A tryptophan on a β-strand, with tyrosines and aspartates around it, marks the site that this nanobody is modelled against. The target is a peptidase inhibitor family I36 protein from Streptomycetaceae. All structures here are computed rather than measured, and each change in binding reflects how a structure prediction rates that variant's interface.

The target sequence is MAAAFLAGSSGSASADSSDCKSGWVCLWDYPGYDGAAWSAASGPGYYTVGSKVQGKVSSIWNNSSRTVYLWSECDNYIVLGPGASVYDLSDYNCGGTVYNTWNNRTDSLDIV

The starting nanobody is EVQLVESGGGLVQAGGSLRLSCVASGITLSKNMNAWYRQPPGNERDWVATIKGSAAPYADSVKGRFTVSRDNAKNTLYLQMNSLEPEDTATYYCWDRNYDIWGQGTLVTVSS

Folding the sequences together gives this model.
Amino acid sequence: MAAAFLAGSSGSASADSSDCKSGWVCLWDYPGYDGAAWSAASGPGYYTVGSKVQGKVSSIWNNSSRTVYLWSECDNYIVLGPGASVYDLSDYNCGGTVYNTWNNRTDSLDIV
Amino acid sequence: EVQLVESGGGLVQAGGSLRLSCVASGITLSKNMNAWYRQPPGNERDWVATIKGSAAPYADSVKGRFTVSRDNAKNTLYLQMNSLEPEDTATYYCWDRNYDIWGQGTLVTVSS
């Protein structure tokens, strides 16, 4: 049975407030909250990852008060509680070999 | 024609149970990412549960009370709803992400 990954502590100290505003869920194409960015700011719902980072998502910060579920082609999924972040999605196994990671695979999310 | 058709909704007293069905035609649900969403009266559509491979995550508000399942032989998605609360009152929709189609919805009303 596929497992959920729970993302760890907040990454707020590693990103300034102008890059990912309060209430937003922000995704980047480089690890460490760096590079091209896309955000979902509208509150709860299902969101397809925007074209700026589609197929390239490597880091995520949930700067909202809501829980976020990340989806991909992987059999498992990632959960970010309020304030949680993922510094490098390559740290999360997608299944199969150890080199098969979540890096560049996040394609959608639910904010609940 | 490709469609999803929900059924099983109705009026039920708080504490009761209902089983919703979503029958797919024109597509095959096997291995797809399917979800249940609900739209409370006057509100936006909210995520309820997803089934993808062996993973079946749930919204916190329904965890422990609702169970999503799929019968591939019948090409049908199910939502077993137990311990229903008035806050569960909504139109329930099934969704197939792979084909990006929604059903027409089935109304569930939970009275106190």
């Amino acid at each position: 049975m596929a497992a959920a990954f729970l993302a760890g502590s907040s990454g707020s100290a590693s990103a300034d407030s102008s890059d990912c505003k309060s209430g937003w869920v922000c995704l980047w194409d480089y690890p460490g909250y760096d590079g091209a960015a896309w955000s979902a700011a509208s509150g709860p719902g299902y969101y397809t990852v925007g074209s700026k980072v589609q197929g390239k998502v490597s880091s995520i910060w949930n700067n909202s008060s809501r829980t976020v579920y990340l989806w991909s082609e992987c059999d498992n999924y990632i959960v970010l509680g309020p304030g949680a972040s993922v510094y490098d999605l390559s740290d999360y196994n997608c299944g199969g070999t150890v080199y098969n990671t979540w890096n560049n695979r996040t394609d959608s999310l639910d904010i609940v | 024609e490709v469609q999803l058709v929900e059924s099983g909704g109705g009026l039920v007293q708080a504490g009761g149970s209902l089983r919703l069905s979503c029958v797919a035609s024109g597509i095959t649900l096997s291995k797809n990412m399917n979800a249940w969403y609900r739209q409370p009266p006057g509100n936006e559509r909210d995520w309820v549960a997803t089934i993808k491979g062996s993973a079946a995550p749930y919204a916190d508000s329904v965890k422990g009370r609702f169970t999503v399942s799929r019968d591939n032989a019948k090409n049908t998605l199910y939502l077993q709803m137990n311990s229903l609360e008035p806050e569960d009152t909504a139109t329930y929709y099934c969704w197939d992400r792979n084909y990006d189609i929604w059903g027409q919805g089935t109304l569930v009303t939970v009275s106190s």

Numbering runs sequentially along each chain, with no antibody scheme. The tryptophan is the target's W71, and the binder's M33, T50 and P57 rest against it. Each step makes substitutions in the current lead, the best design so far, and is compared with it.

What does Y58L do to affinity? The binder's Y58, in CDR2, hydrogen bonds to the target's Y69 through its backbone. Predicted affinity shows no discernible change, and the starting design remains the current lead. Leucine makes no lasting contact with the target, which suggests that neither the ring nor that bond is essential.

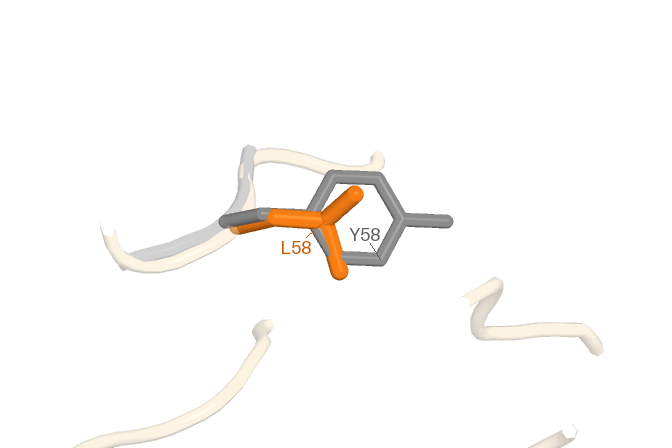
Y58L with the old binder laid onto the new pose; in these close-ups the old side chain is gray, the new one orange and the target blue, though no target residue is near enough to appear here. Only one of the repeated predictions is pictured each time, with dashes for its possible hydrogen bonds; some don't hold up in repeat predictions, and the text doesn't count them.

Does Y58V, replacing the same neighbor of the target's Y69, leave binding intact? No, it impairs predicted binding, and the model cannot place the binder with confidence. Valine branches closer to the backbone than leucine and may suit the local fold less well.

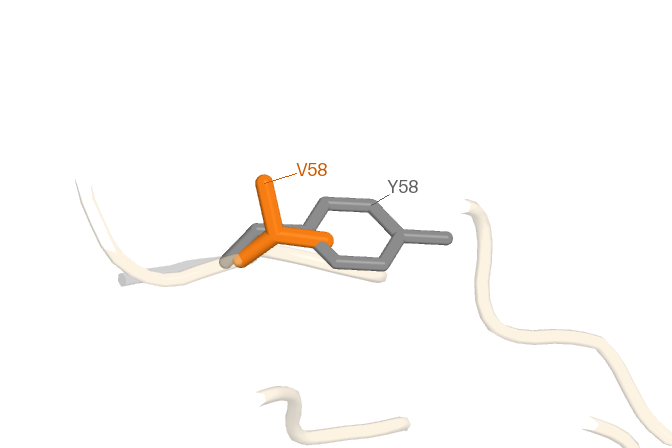
Y58V, with no target residue close enough to draw.

Is N34L+K52R+G53S+A55M a neutral change? In CDR2, K52 hydrogen bonds to the backbone of the target's S72 and C74, and A55 lies against its Y77. The binder's N34 and G53 have no stable contacts. No, the set is predicted to be detrimental. With no reliable pose, the loss cannot be traced to any one substitution.

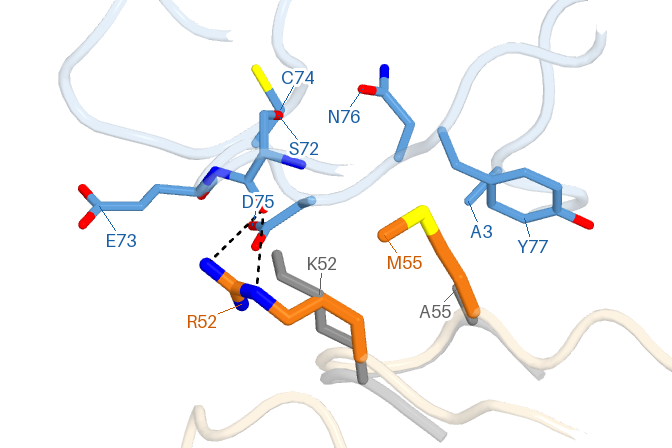
K52R and A55M beside target residues S72 through Y77.

Does K52R+Y99N raise binding? It again replaces the lysine that reaches the target's loop backbone, along with a CDR3 tyrosine that has no steady partner. It doesn't; predicted binding falls and the pose is uncertain. Arginine at 52 may fit poorly in these surroundings, though it has not been tested alone.

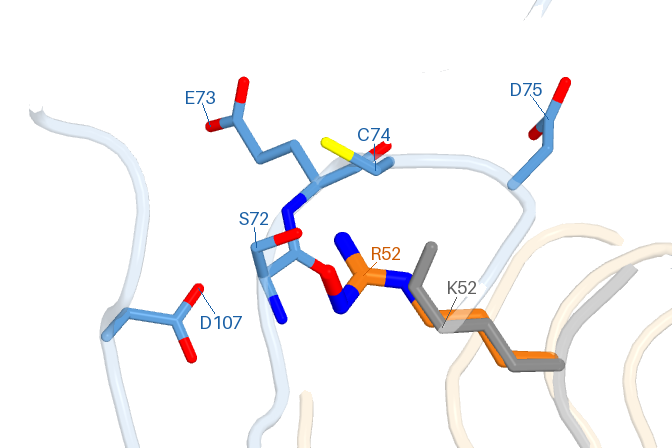
K52R near the target's S72 through D75 and D107.

Could Y58R, at the position whose backbone meets the target's Y69, give a tighter hold? No, the modelled hold is looser, with no dependable pose. The contacts offer no explanation, since the original bond does not use the side chain.

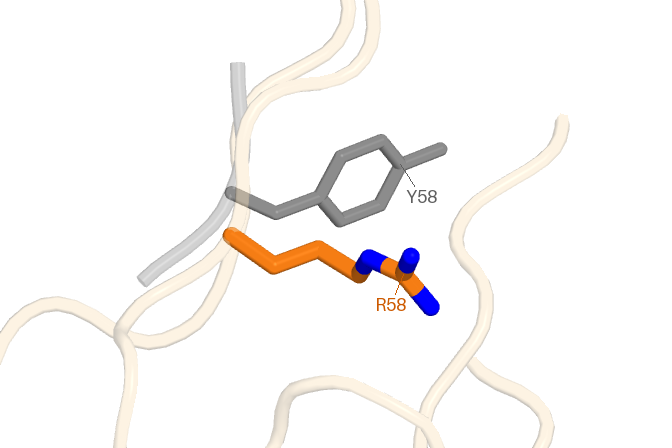
Y58R, with no target residue within drawing range.

How does R97M affect affinity? R97, in CDR3, hydrogen bonds to the target's Y46 and forms a salt bridge with its D107. Predicted affinity decreases, and the binder finds no convincing placement. Methionine is long but uncharged, so it probably leaves D107 without a positive partner.

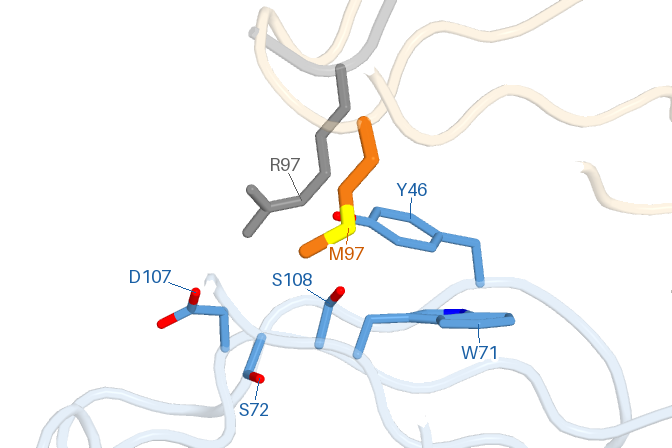
R97M among the target's Y46, W71, S72, D107 and S108.

Does binding survive K52R+R97N? The pair replaces both the lysine on the target's S72 and C74 and the arginine on its Y46 and D107. Yes, and predicted binding improves, making this the current lead.

The pose shifts. R52 takes over the salt bridge to the target's D107, lies against W71 and S72, and hydrogen bonds to S108 and the S72 backbone. N97 rests on the target's Y46 and hydrogen bonds to it. The binder's M33 and A55 gain aromatic contacts, while its framework residues Y37 and W47 let go of the target's D110. The earlier K52R variants kept R97, so a plausible reading is that R52 helps once the other arginine makes room.

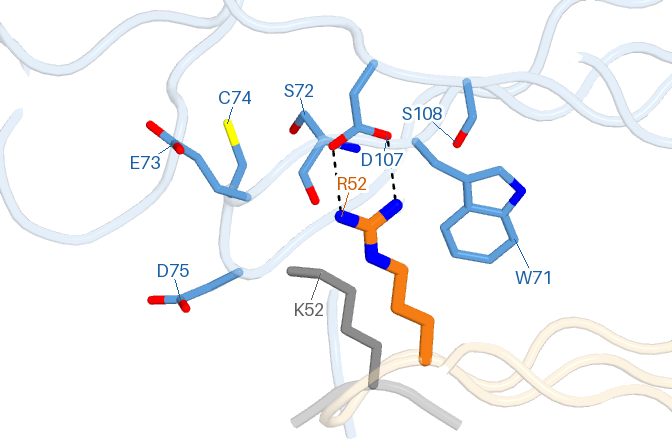
K52R beside the target's W71, S72, D107 and S108.

Is M33F+A55I+P57G+Y58G neutral for binding? The binder's M33, A55 and P57 together cover the target's Y46, Y69, W71 and Y77, while Y58 only grazes Y69. No, it is predicted to be highly detrimental, and no clear pose emerges. Adjacent glycines could loosen CDR2, and the bulkier replacements could crowd the rings.

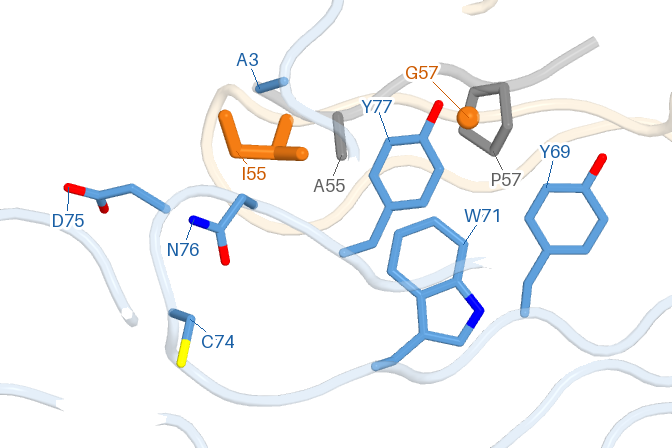
A55I and P57G near the target's Y69, W71 and Y77.

Does S54R+A55M+Y58N+W95Y strengthen binding? The binder's S54 shares a backbone hydrogen bond with the target's A2, A55 contacts W71 and Y77, Y58 brushes Y69, and W95 in CDR3 sits on Y46. It does in the prediction, and all four carry forward into the current lead.

M55 spreads across the target's A2, W71, N76 and Y77, and Y95 keeps a ring on Y46. R54 hardly reaches A2, and N58 has no steady contact. The binder's Y37 regains its bond to the target's D110, though N97 loses its bond to Y46. Methionine's reach may help, but this step cannot divide the credit.

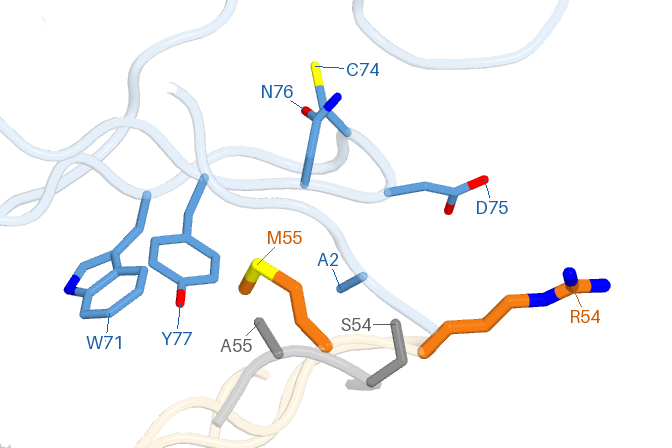
A55M and S54R by the target's A2, W71, N76 and Y77.

Could N97D tighten the hold, given that N97 now only skims the target's Y46? No, a looser hold is predicted. Aspartate makes the same faint contact, so the likely cost is its negative charge near the target's D107.

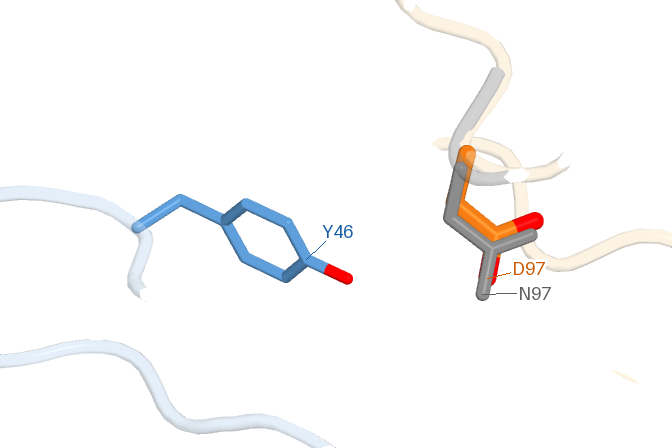
N97D next to the target's Y46.

What is the effect of M33V+M55V on affinity? Both methionines touch the target's W71, with M33 also on Y46 and M55 on A2, N76 and Y77. Computed affinity decreases. V33 has no lasting contact, V55 keeps its other partners but loses W71, and the binder's Y37 and W47 no longer press on the target's D110. Valine seems too short at one or both positions.

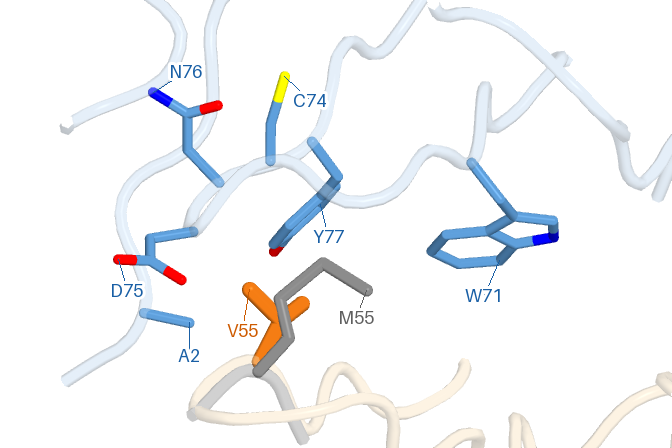
M55V facing the target's A2, W71, N76 and Y77.

Does N97R, restoring arginine where asparagine brushes the target's Y46, leave binding intact? No, it severely impairs predicted binding. R97 forms a salt bridge with the target's D107, while R52 loses its own and bonds to the target's E73 backbone. The arginines appear to compete for one aspartate, so a new salt bridge need not be a net gain.

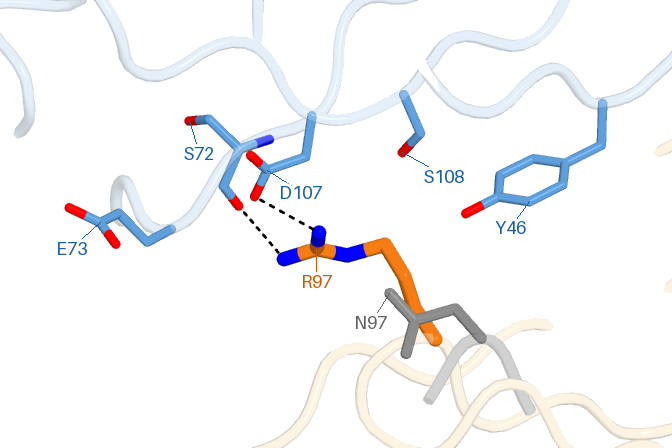
N97R near the target's Y46, D107 and S108.

Is R52K+R54D+P57L+Y95R a neutral set? R52 holds the target's S72, E73 and D107, R54 grazes A2, P57 lies on W71 and Y77, and Y95 meets Y46. No, the predicted loss is large, and the pose is unresolved. Several central contacts change together, so the cause stays open.

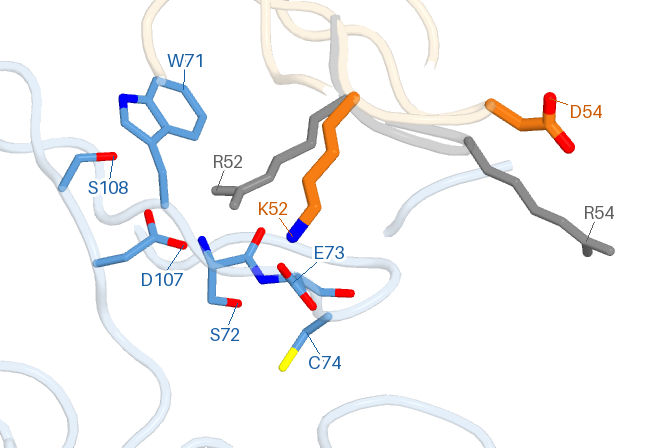
R52K and R54D laid onto the earlier design's pose, near the target's W71, S72 and D107.

Does R52Q+R54W+M55F+Y95F raise binding? These positions supply the bridge to the target's D107, a faint touch on A2, the cover over W71 and Y77, and the ring against Y46. It doesn't; predicted binding drops sharply, leaving no trustworthy pose. Glutamine cannot form the salt bridge, and the added rings in CDR2 may not fit.

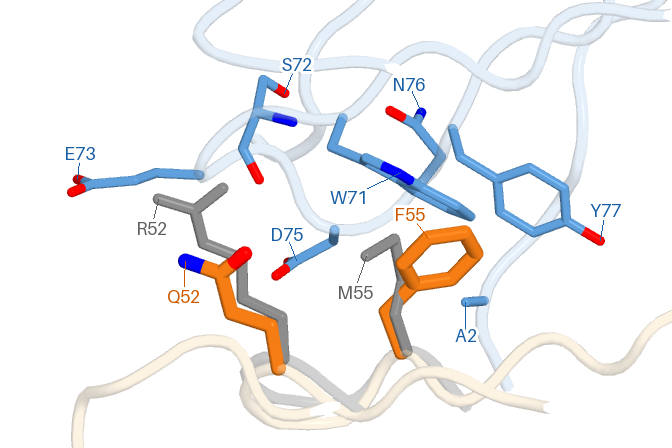
M55F and R52Q on the earlier design's pose, with the target's W71, S72 and Y77.

Could N32D+N97R give a firmer grip? N32, in CDR1, has no regular partner, and N97 lightly touches the target's Y46. No, the modelled grip is much looser. D32 makes no stable contact, while R97 bonds to the target's Y46 and S108 and again takes D107 from R52. This supports the idea of competing arginines.

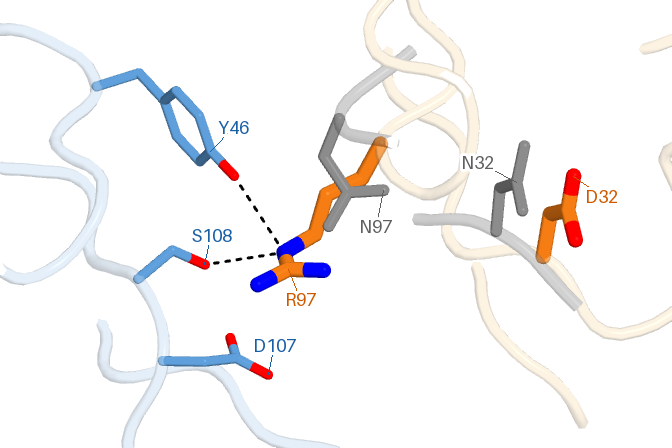
N97R and N32D with the target's Y46, D107 and S108.

How does affinity respond to R54S, which returns serine where arginine just reaches the target's A2? Predicted affinity increases greatly, and this becomes the current lead. S54 only brushes the target's M1, A2 and D75, while the binder's M55 trades contact with W71 for D75. These small changes do not explain so large a gain, though a smaller residue may let the loop settle. Evidently S54R was a burden within the earlier winning set.

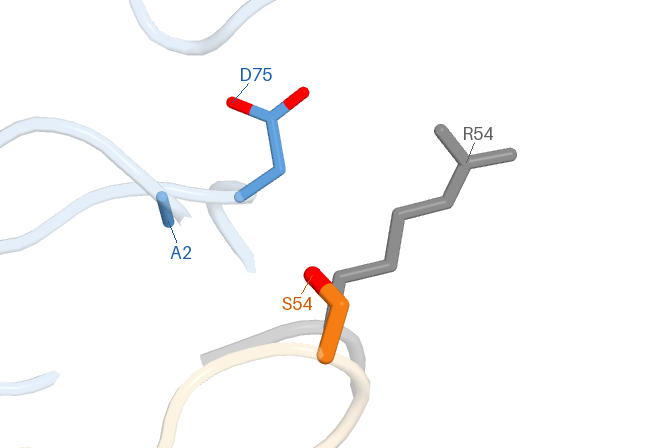
R54S beside the target's A2 and D75.

Is binding preserved by N58L, at a position with no steady target contact? No, predicted binding is impaired. L58 grazes the target's Y69, which does not account for the loss. Leucine matched tyrosine in the starting design, but falls short of asparagine in this one.

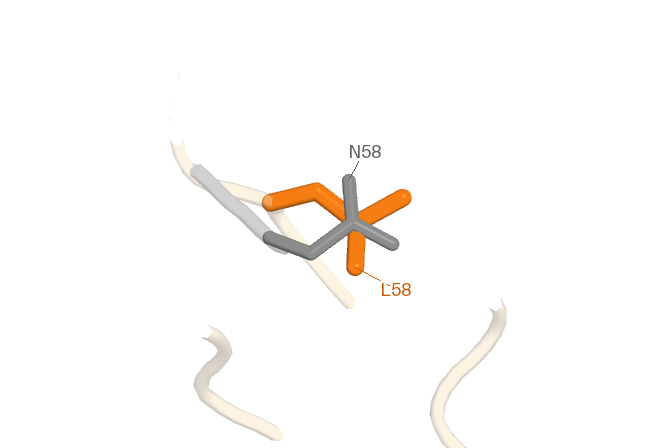
N58L, with no target residue near enough to show.

Is R52P+P57W+Y95F+N97S neutral? R52 binds the target's S72 and D107, P57 rests on W71 and Y77, and Y95 and N97 both meet Y46. No, it is expected to be very damaging, and the model settles on no firm pose. Proline at 52 removes the charge and may distort CDR2, though the other substitutions could contribute.

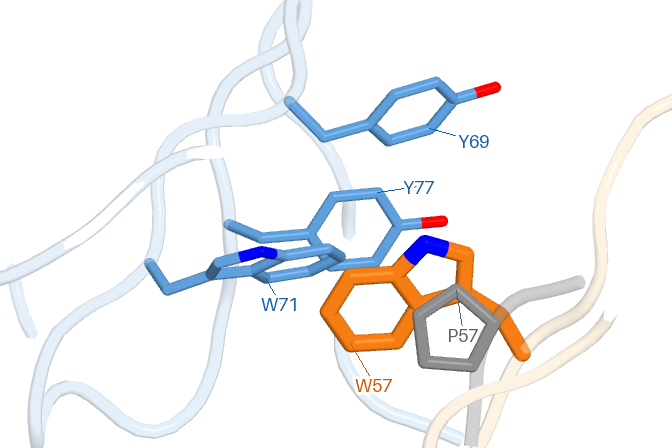
P57W laid onto the earlier design's pose, by the target's Y69, W71 and Y77.

Does T50E+R52P+S54E+Y95S improve binding? T50 sits on the target's W71, R52 holds S72 and D107, S54 skims M1, A2 and D75, and Y95 lies against Y46. It doesn't; predicted binding is far lower, with no credible pose. Losing an arginine and adding glutamates probably suits this acidic surface poorly, and serine cannot replace a ring.

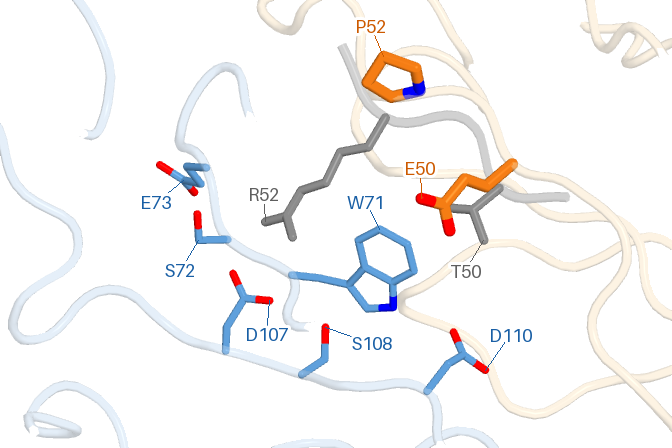
R52P and T50E on the earlier design's pose, near the target's W71, S72, D107 and D110.

The best design overall is the one produced by R54S. It carries K52R+A55M+Y58N+W95Y+R97N relative to the start, has a confidently modelled interface, and is predicted to bind far better.

Its sequence is EVQLVESGGGLVQAGGSLRLSCVASGITLSKNMNAWYRQPPGNERDWVATIRGSMAPNADSVKGRFTVSRDNAKNTLYLQMNSLEPEDTATYYCYDNNYDIWGQGTLVTVSS

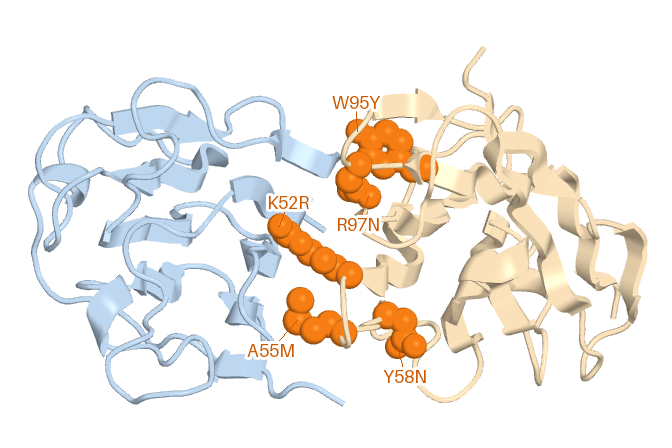
The final complex, with the target pale blue, the binder pale orange and the side chains that differ from the start as orange spheres.

The predictions favor a binder that covers the target's aromatic rings with largely nonpolar surfaces. The binder's M33, W47, T50 and P57 surround W71, a long, flexible methionine at 55 lies along N76 and Y77, and an aromatic residue at 95 meets Y46. The framework matters too, with W47 also on the target's Y69 and V112, and Y37 hydrogen bonding to its D110. Several of these residues were never varied alone, so their contacts are clearer than their individual worth.

For the target's D107, the predictions favor a single arginine, best placed at binder position 52 with a neutral asparagine at 97. They also prefer a small serine at 54 and asparagine over leucine at 58. They argue against a second arginine or an acid at 97, arginine at 54, shortening both methionines to valine, and sweeping changes to the CDR2 residues that carry the interface.